# Side-chain changes in a minibinder against a Ham1-like protein

The target was a Ham1-like protein from the Microgenomates group.

Target sequence: MAKKKIIFITNSENKVKEAQEILGDEFSISLVKFDLDEIQTVDGKKVIKKKAEEAYNLLRQPLIVEDTSLYFDAWNGLPGALVRWFLDTVECEGICRMMDKEINRKAWAESVVAYHNGKDIKIFSAKLEGTVPQKPKGEYKFGWDPIFVPKGYKKTFGELGPEEKNKISTRKLALEKLGKYL

Starting minibinder sequence: SPFLNLNPAEIREVEDKLNQPLDLANEELKRRARRKAREKGVSLKDELEKVRRIMVKLRKQGSKFMKAVRAEN

Here is the predicted structure of the unmutated complex.
Amino acid sequence: MAKKKIIFITNSENKVKEAQEILGDEFSISLVKFDLDEIQTVDGKKVIKKKAEEAYNLLRQPLIVEDTSLYFDAWNGLPGALVRWFLDTVECEGICRMMDKEINRKAWAESVVAYHNGKDIKIFSAKLEGTVPQKPKGEYKFGWDPIFVPKGYKKTFGELGPEEKNKISTRKLALEKLGKYL
Amino acid sequence: SPFLNLNPAEIREVEDKLNQPLDLANEELKRRARRKAREKGVSLKDELEKVRRIMVKLRKQGSKFMKAVRAEN
């Protein structure tokens, strides 16, 4: 009956919705929006740790932050953390067109979650291999979901939809580790 | 992270590879601007100016990313 409360610092309502579905009724996920400062490192764990520190300095309550990055082998790991900037400009369709001539369609995703309990920061992460389709597919148009086909599947996350996505995604895997820790 | 533990040649490869997506993004945004101007009857000049402003910001993020890559290696 008493739910464990998690404050999720994000501008994405969909991240909160997915987190609530993944963690289930034992948890109550609340969204708090902050514009966090530019990060000057390419280490995803250092990036998310600094975001958690910045958010805690503003909120002064236990919280989580999460980043999910997408890496293409043909682009030597890019876009990586830059994926949001490409999504905001050229969108999924543009990214696929930019990949049109690439034979190597291998990609991988990583989710990194930082939990700041007020004293310490714990990091939970997960990776998943996949491929980039020739064009975006699927009705679930959250982030890059229409352009990532997870290993072992023939459909994008956009085609699978949130119910099936939340059984296998890097966000699910990272948040499960957090849930077991809490 | 694929951007840690890189030697100088690998850092240069990241930089060269970053320029490709940035140039392709510019071409994609221009294509959209031309299509929008044609289909919606808006000023092509105005739409291309929006593309220029977007690309300034995107290339700035690319430069900051490369500065971080060099600093971490």

Every structure and binding outcome described here came from computation rather than experiment.

## 1. Variant Q61->E

The change Q61->E, in the binder's second helix, was computed to be neutral. Q61 had rested against target W85, and the glutamate did the same. The two side chains are nearly identical in shape, so this contact appeared to tolerate the added negative charge. The starting design was retained.

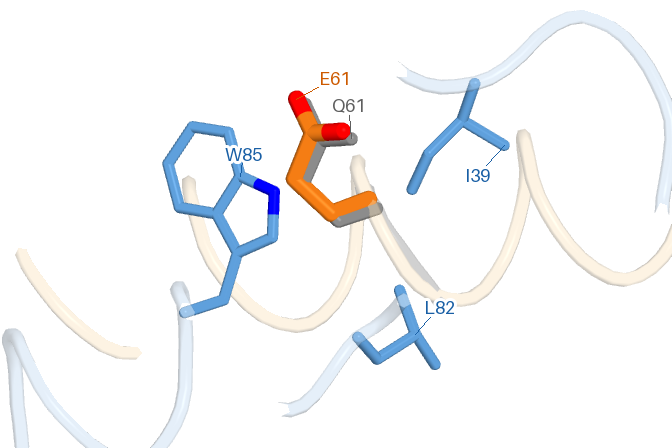
Binder Q61->E with target I39, L82 and W85, showing the old side chain in gray, the new one in orange and the target's residues in blue. These views use one predicted model apiece and draw its polar contacts as dashes; the text follows the consensus of the predictions, so the two can differ.

## 2. Variant P8->E

With P8->E in the binder's first helix, predicted affinity stayed about the same. Neither proline nor glutamate made lasting contact with the target, which probably explains why such different side chains were interchangeable. The change was not kept.

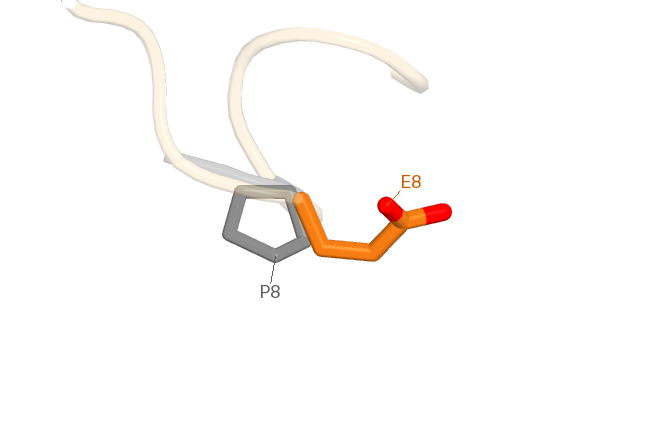
Binder P8->E, with no target residue near enough to be drawn.

## 3. Variant L4->I

L4->I, in the binder's N-terminal loop, gave a comparable predicted binder. Leucine had touched both V42 and D43 in a target loop, whereas isoleucine touched only D43. Elsewhere, binder E28 stopped packing against target R97. These losses carried no evident cost, suggesting that another aliphatic residue of the same size could serve at position 4. The starting design remained the best design so far.

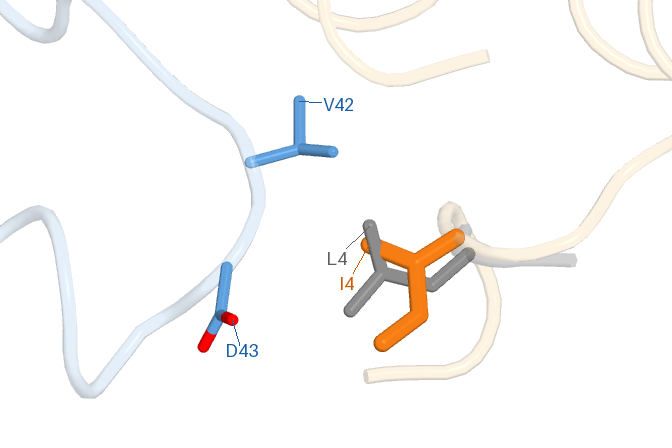
Binder L4->I beside target V42 and D43.

## 4. Variant E72->D

Near the end of the binder's second helix, E72->D was expected to enhance affinity. Glutamate had formed a hydrogen bond with target T41, lain against T41 and V42, and reached target K46 through a salt bridge. Aspartate preserved the contacts with T41 and V42 but exchanged the salt bridge for a hydrogen bond to the V42 backbone.

Being one methylene shorter, aspartate has less freedom to lose on binding, and it apparently placed its carboxylate well for this loop. A bond to the backbone may also fix the geometry more firmly than a bridge to a flexible lysine. This variant became the best design so far.

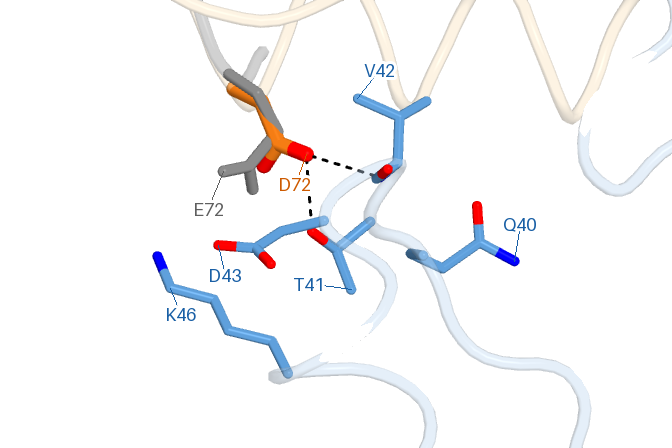
Binder E72->D with target Q40, T41, V42, D43 and K46.

## 5. Variant L4->P and K17->Y

Together, L4->P in the binder's N-terminal loop and K17->Y in its first helix were computed to be strongly unfavorable. L4 had lain against target V42 and D43, and K17 against target N76. The variant could not be placed reliably on the target, so its new contacts were unknown. Proline may have constrained the loop, or the tyrosine ring may have fitted poorly near N76, but neither change could be singled out. Both were discarded.

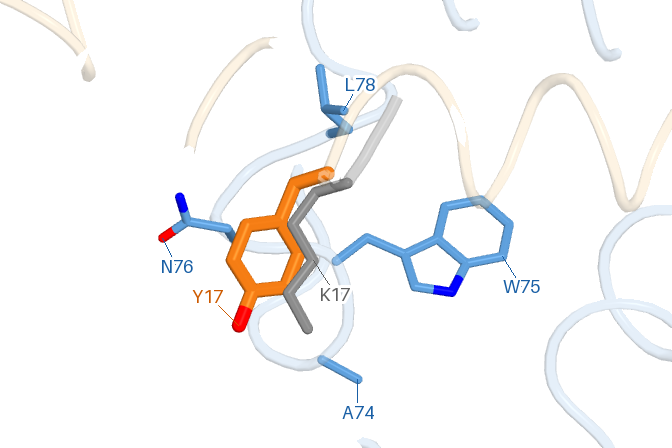
Binder K17->Y with target A74, W75, N76 and L78.

## 6. Variant E49->A and D72->M

Combining E49->A and D72->M, both in the binder's second helix, produced a much poorer predicted binder. Position 49 had no persistent target contact before or after. At position 72, methionine lay against target V42 and K46 but lost the hydrogen bonds that aspartate had made to T41 and the V42 backbone. Binder V69 gained packing against V42, while binder K64 lost a salt bridge to target E38.

The missing hydrogen bonds offered the likeliest explanation, since methionine cannot replace a carboxylate as an acceptor. An indirect effect of E49->A could not be excluded, however. Neither change was carried forward.

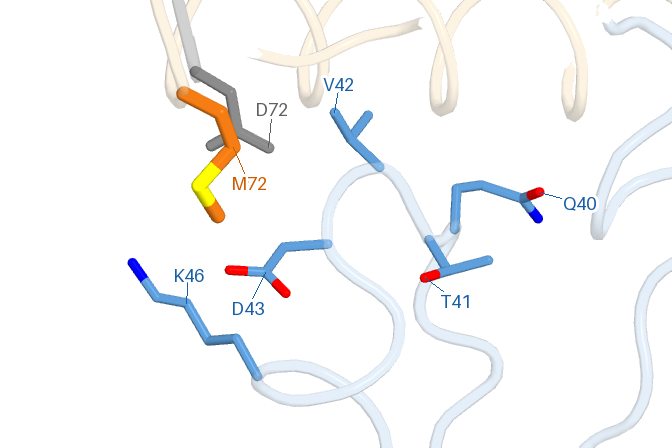
Binder D72->M with target Q40, T41, V42, D43 and K46.

## 7. Variant R35->L

No appreciable change in affinity was expected from R35->L, in the binder's first helix. Arginine had not engaged the target in any sustained way, and neither did leucine. A hydrophobic side chain presumably gained nothing without a target surface to cover, and the arginine was kept.

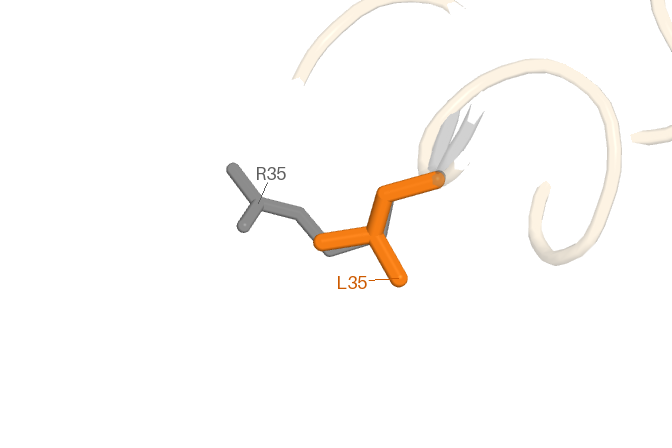
Binder R35->L, with no target residue within drawing range.

## 8. Variant R32->M and D72->E

The pairing of R32->M in the binder's first helix with D72->E in its second was expected to reduce affinity. R32 had lain against target V90, formed a hydrogen bond to its backbone and made a salt bridge with target E91. Methionine, which is uncharged and lacks a hydrogen-bond donor, retained only the packing. At position 72, glutamate kept the hydrogen bond to target T41 and recovered the salt bridge to K46, but lost the bond to the V42 backbone and the packing against T41.

Because D72->E reversed the favorable change in variant 4, it might have accounted for the result by itself. The cost of replacing R32 therefore remained uncertain, and both changes were dropped.

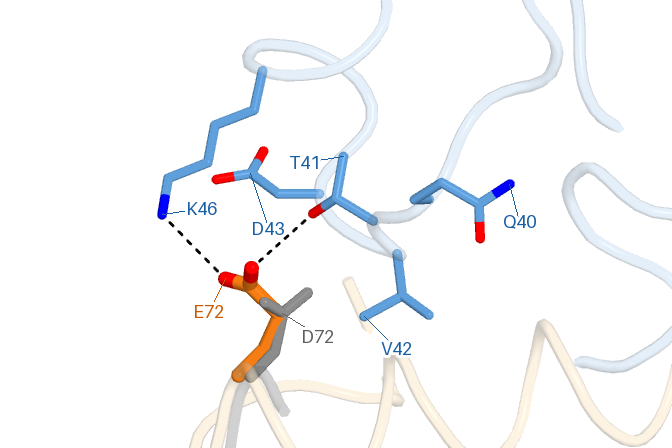
Binder D72->E with target Q40, T41, V42, D43 and K46.

## 9. Variant L4->H

On its own, L4->H in the binder's N-terminal loop was computed to be highly unfavorable. Where leucine had met target V42 and D43, histidine only grazed V42. The binder's second helix was also affected, as V69 gained packing against V42 and K64 lost its salt bridge to target E38. A flat, polar ring seemed a poor substitute for an aliphatic side chain here, and it may have altered how the binder sat on the target loop. Leucine was retained.

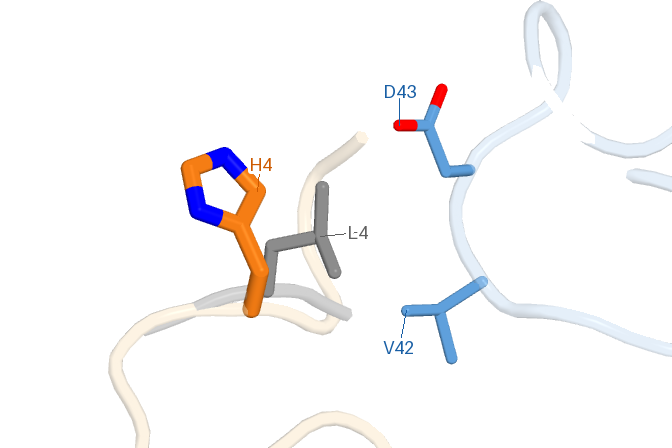
Binder L4->H beside target V42 and D43.

## 10. Variant L18->F

The variant carrying L18->F, in the binder's first helix, was a poorer predicted binder. Leucine had contacted target L78, and phenylalanine reached both L78 and L82. The contacts alone did not explain the decline. One possibility was that the larger, rigid ring crowded a space already adequately filled, since binder F65 lay against the same leucines. The change was rejected.

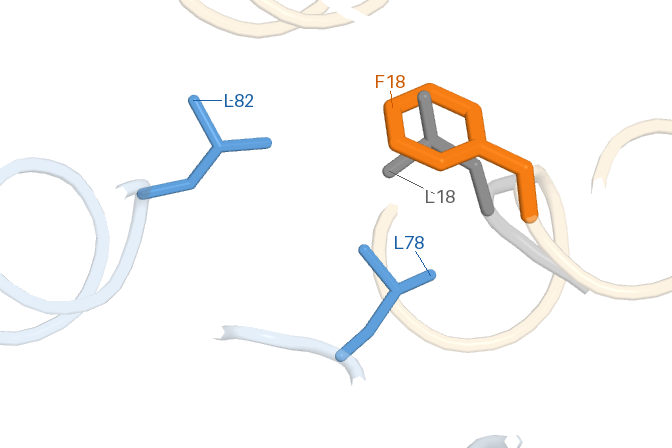
Binder L18->F with target L78 and L82.

## 11. Variant S1->V and V69->I

Reduced affinity was expected when S1->V, at the binder's N terminus, was combined with V69->I in its second helix. Serine had formed a hydrogen bond to the backbone of target V42, whereas valine simply lay against target D43. At position 69, isoleucine turned a marginal contact with V42 into definite packing. The lost hydrogen bond may have outweighed that packing, or the larger isoleucine may itself have been obstructive. The two effects could not be separated, and neither change was kept.

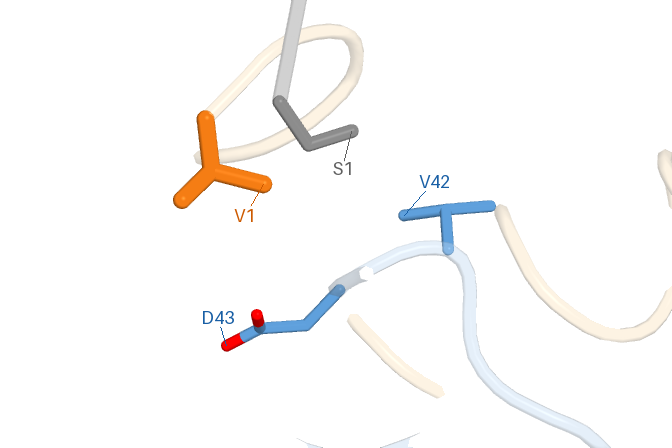
Binder S1->V beside target V42 and D43.

## 12. Variant L4->R

L4->R, in the binder's N-terminal loop, was computed to be unfavorable. Arginine kept leucine's contact with target D43 and added a salt bridge to it, but no longer touched V42. Isoleucine had lost V42 without penalty, so that loss was an insufficient explanation. Taken with the histidine result, the outcome suggested a preference for a compact aliphatic side chain, with the salt bridge perhaps failing to repay the cost of stripping water from the charges. L4 stayed in place.

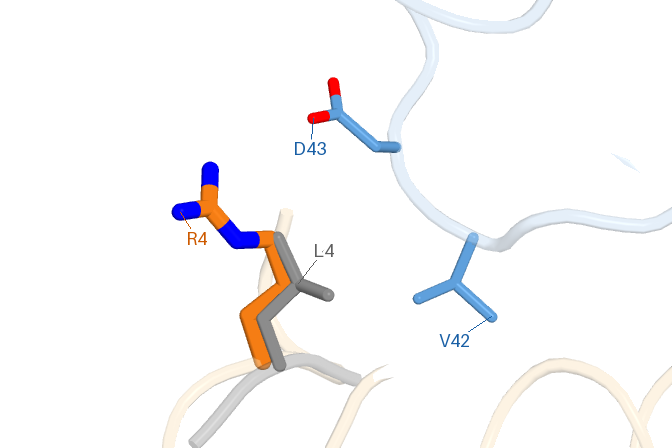
Binder L4->R beside target V42 and D43.

## 13. Variant P21->V and Q61->E

Introducing P21->V in the binder's first helix and Q61->E in its second gave a much better predicted binder. Valine lay against target W75 and F86, as proline had, and position 61 remained against target W85. The new contacts arose nearby, where binder K17 gained packing against target W75 and L78, and binder L22 against target F86.

Q61->E had been neutral in variant 1, which pointed to P21->V as the main contributor, although valine was never tested alone. Proline lacks a backbone NH and can bend a helix. Valine may have restored regular helical hydrogen bonding while keeping a small hydrophobic group against the aromatic rings, letting its neighbors settle onto the target. Both changes entered the best design so far.

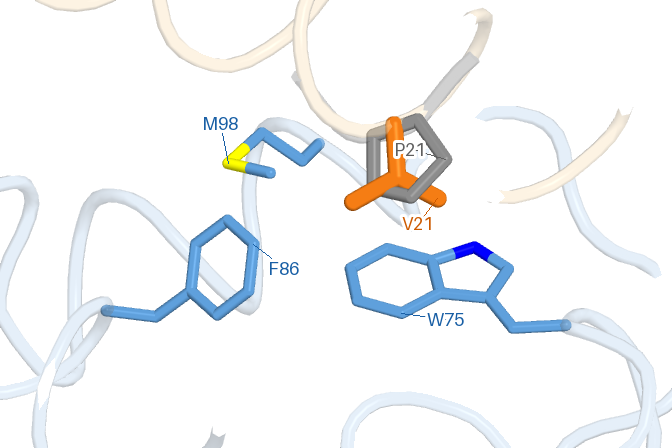
Binder P21->V with target W75, F86 and M98.

## 14. Variant P2->M

In the binder's N-terminal loop, P2->M left the expected affinity essentially unchanged. Proline and methionine both lay against target Y71, G77 and W108. This largely aromatic patch seemed to accept either nonpolar side chain, with no evident need for proline's rigidity. The change was not adopted.

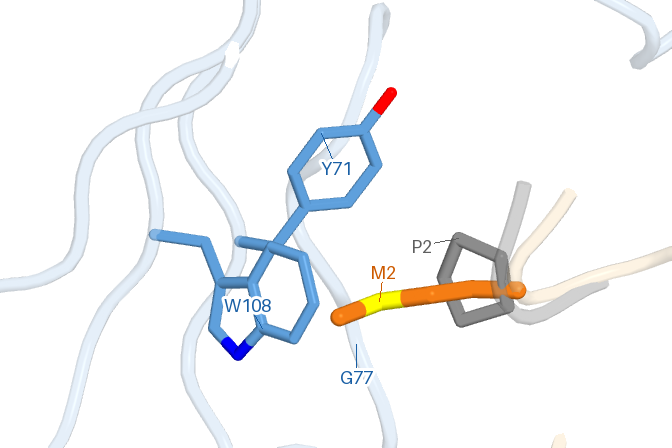
Binder P2->M with target Y71, G77 and W108.

## 15. Variant E13->R and R32->W

A poorer predicted binder resulted from E13->R and R32->W, both in the binder's first helix. Position 13 only brushed target N76, whether glutamate or arginine. Tryptophan at position 32 made no stable target contact, forfeiting arginine's packing against V90, its hydrogen bond to the V90 backbone and its salt bridge with E91. Binder K17 also lost contact with N76.

The losses at position 32 were the more obvious explanation and were consistent with variant 8, but the charge reversal at position 13 might have contributed. Both changes were set aside.

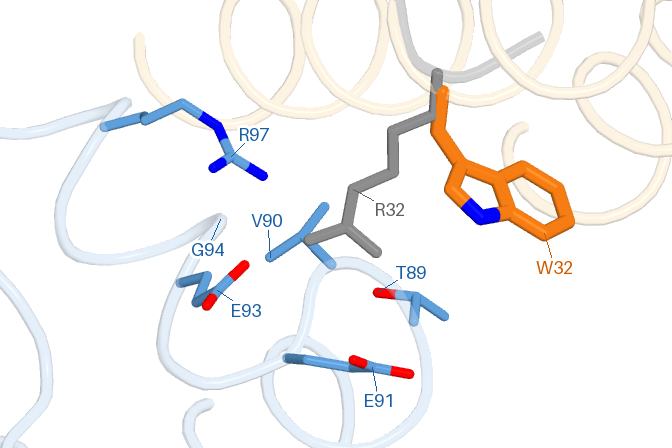
Binder R32->W with target T89, V90, E91, E93, G94 and R97.

## The final design and the target's preferences

The best design overall was variant 13, which differed from the start by P21->V, Q61->E and E72->D. It was a much better predicted binder than the starting design, and its interface was modelled with confidence.

Final minibinder sequence: SPFLNLNPAEIREVEDKLNQVLDLANEELKRRARRKAREKGVSLKDELEKVRRIMVKLRKEGSKFMKAVRADN

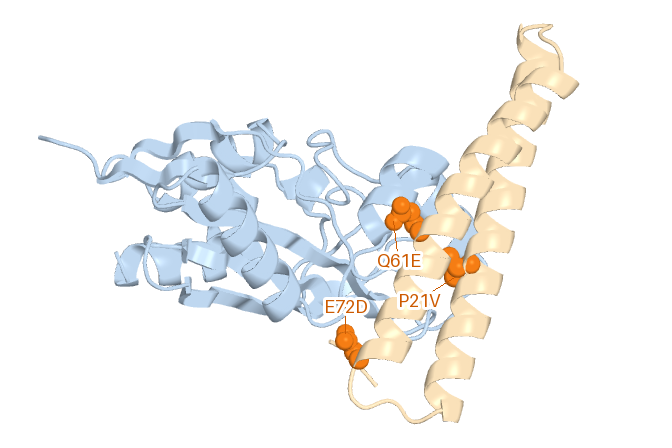
The final complex, with the target in pale blue, the binder in pale orange and the side chains that differ from the start as orange spheres.

The predictions favored a hydrophobic center over target W75, L78, L82, W85 and F86, covered by binder F3, L18, V21, L22, L58, F65 and the side chain of K17. Binder L24, A25, L29 and I54 extended this surface across target T89, V90 and M98. Among these positions only 18, 21 and, inconclusively, 17 were varied. Leucine was preferred to phenylalanine at 18, and valine was probably preferable to proline at 21.

At the target loop spanning T41 to D43, the predictions favored a short carboxylate at binder position 72 and leucine or isoleucine at position 4, and possibly the hydrogen-bonding serine at position 1. On the other side of the interface, binder E28 paired with target R97 and binder R32 with target E91. Arginine appeared worth keeping at 32, although it was never replaced alone. Binder positions 2 and 61 accepted alternatives that preserved their packing, and positions 8 and 35 lay outside the interface.

The computed results argued against histidine or arginine at binder position 4, an aromatic ring at 18 and, more tentatively, hydrophobic replacements for the hydrogen-bonding residues at 1, 32 and 72. They favored side chains of modest size in the center and polar groups able to reach the target's backbone at the edges.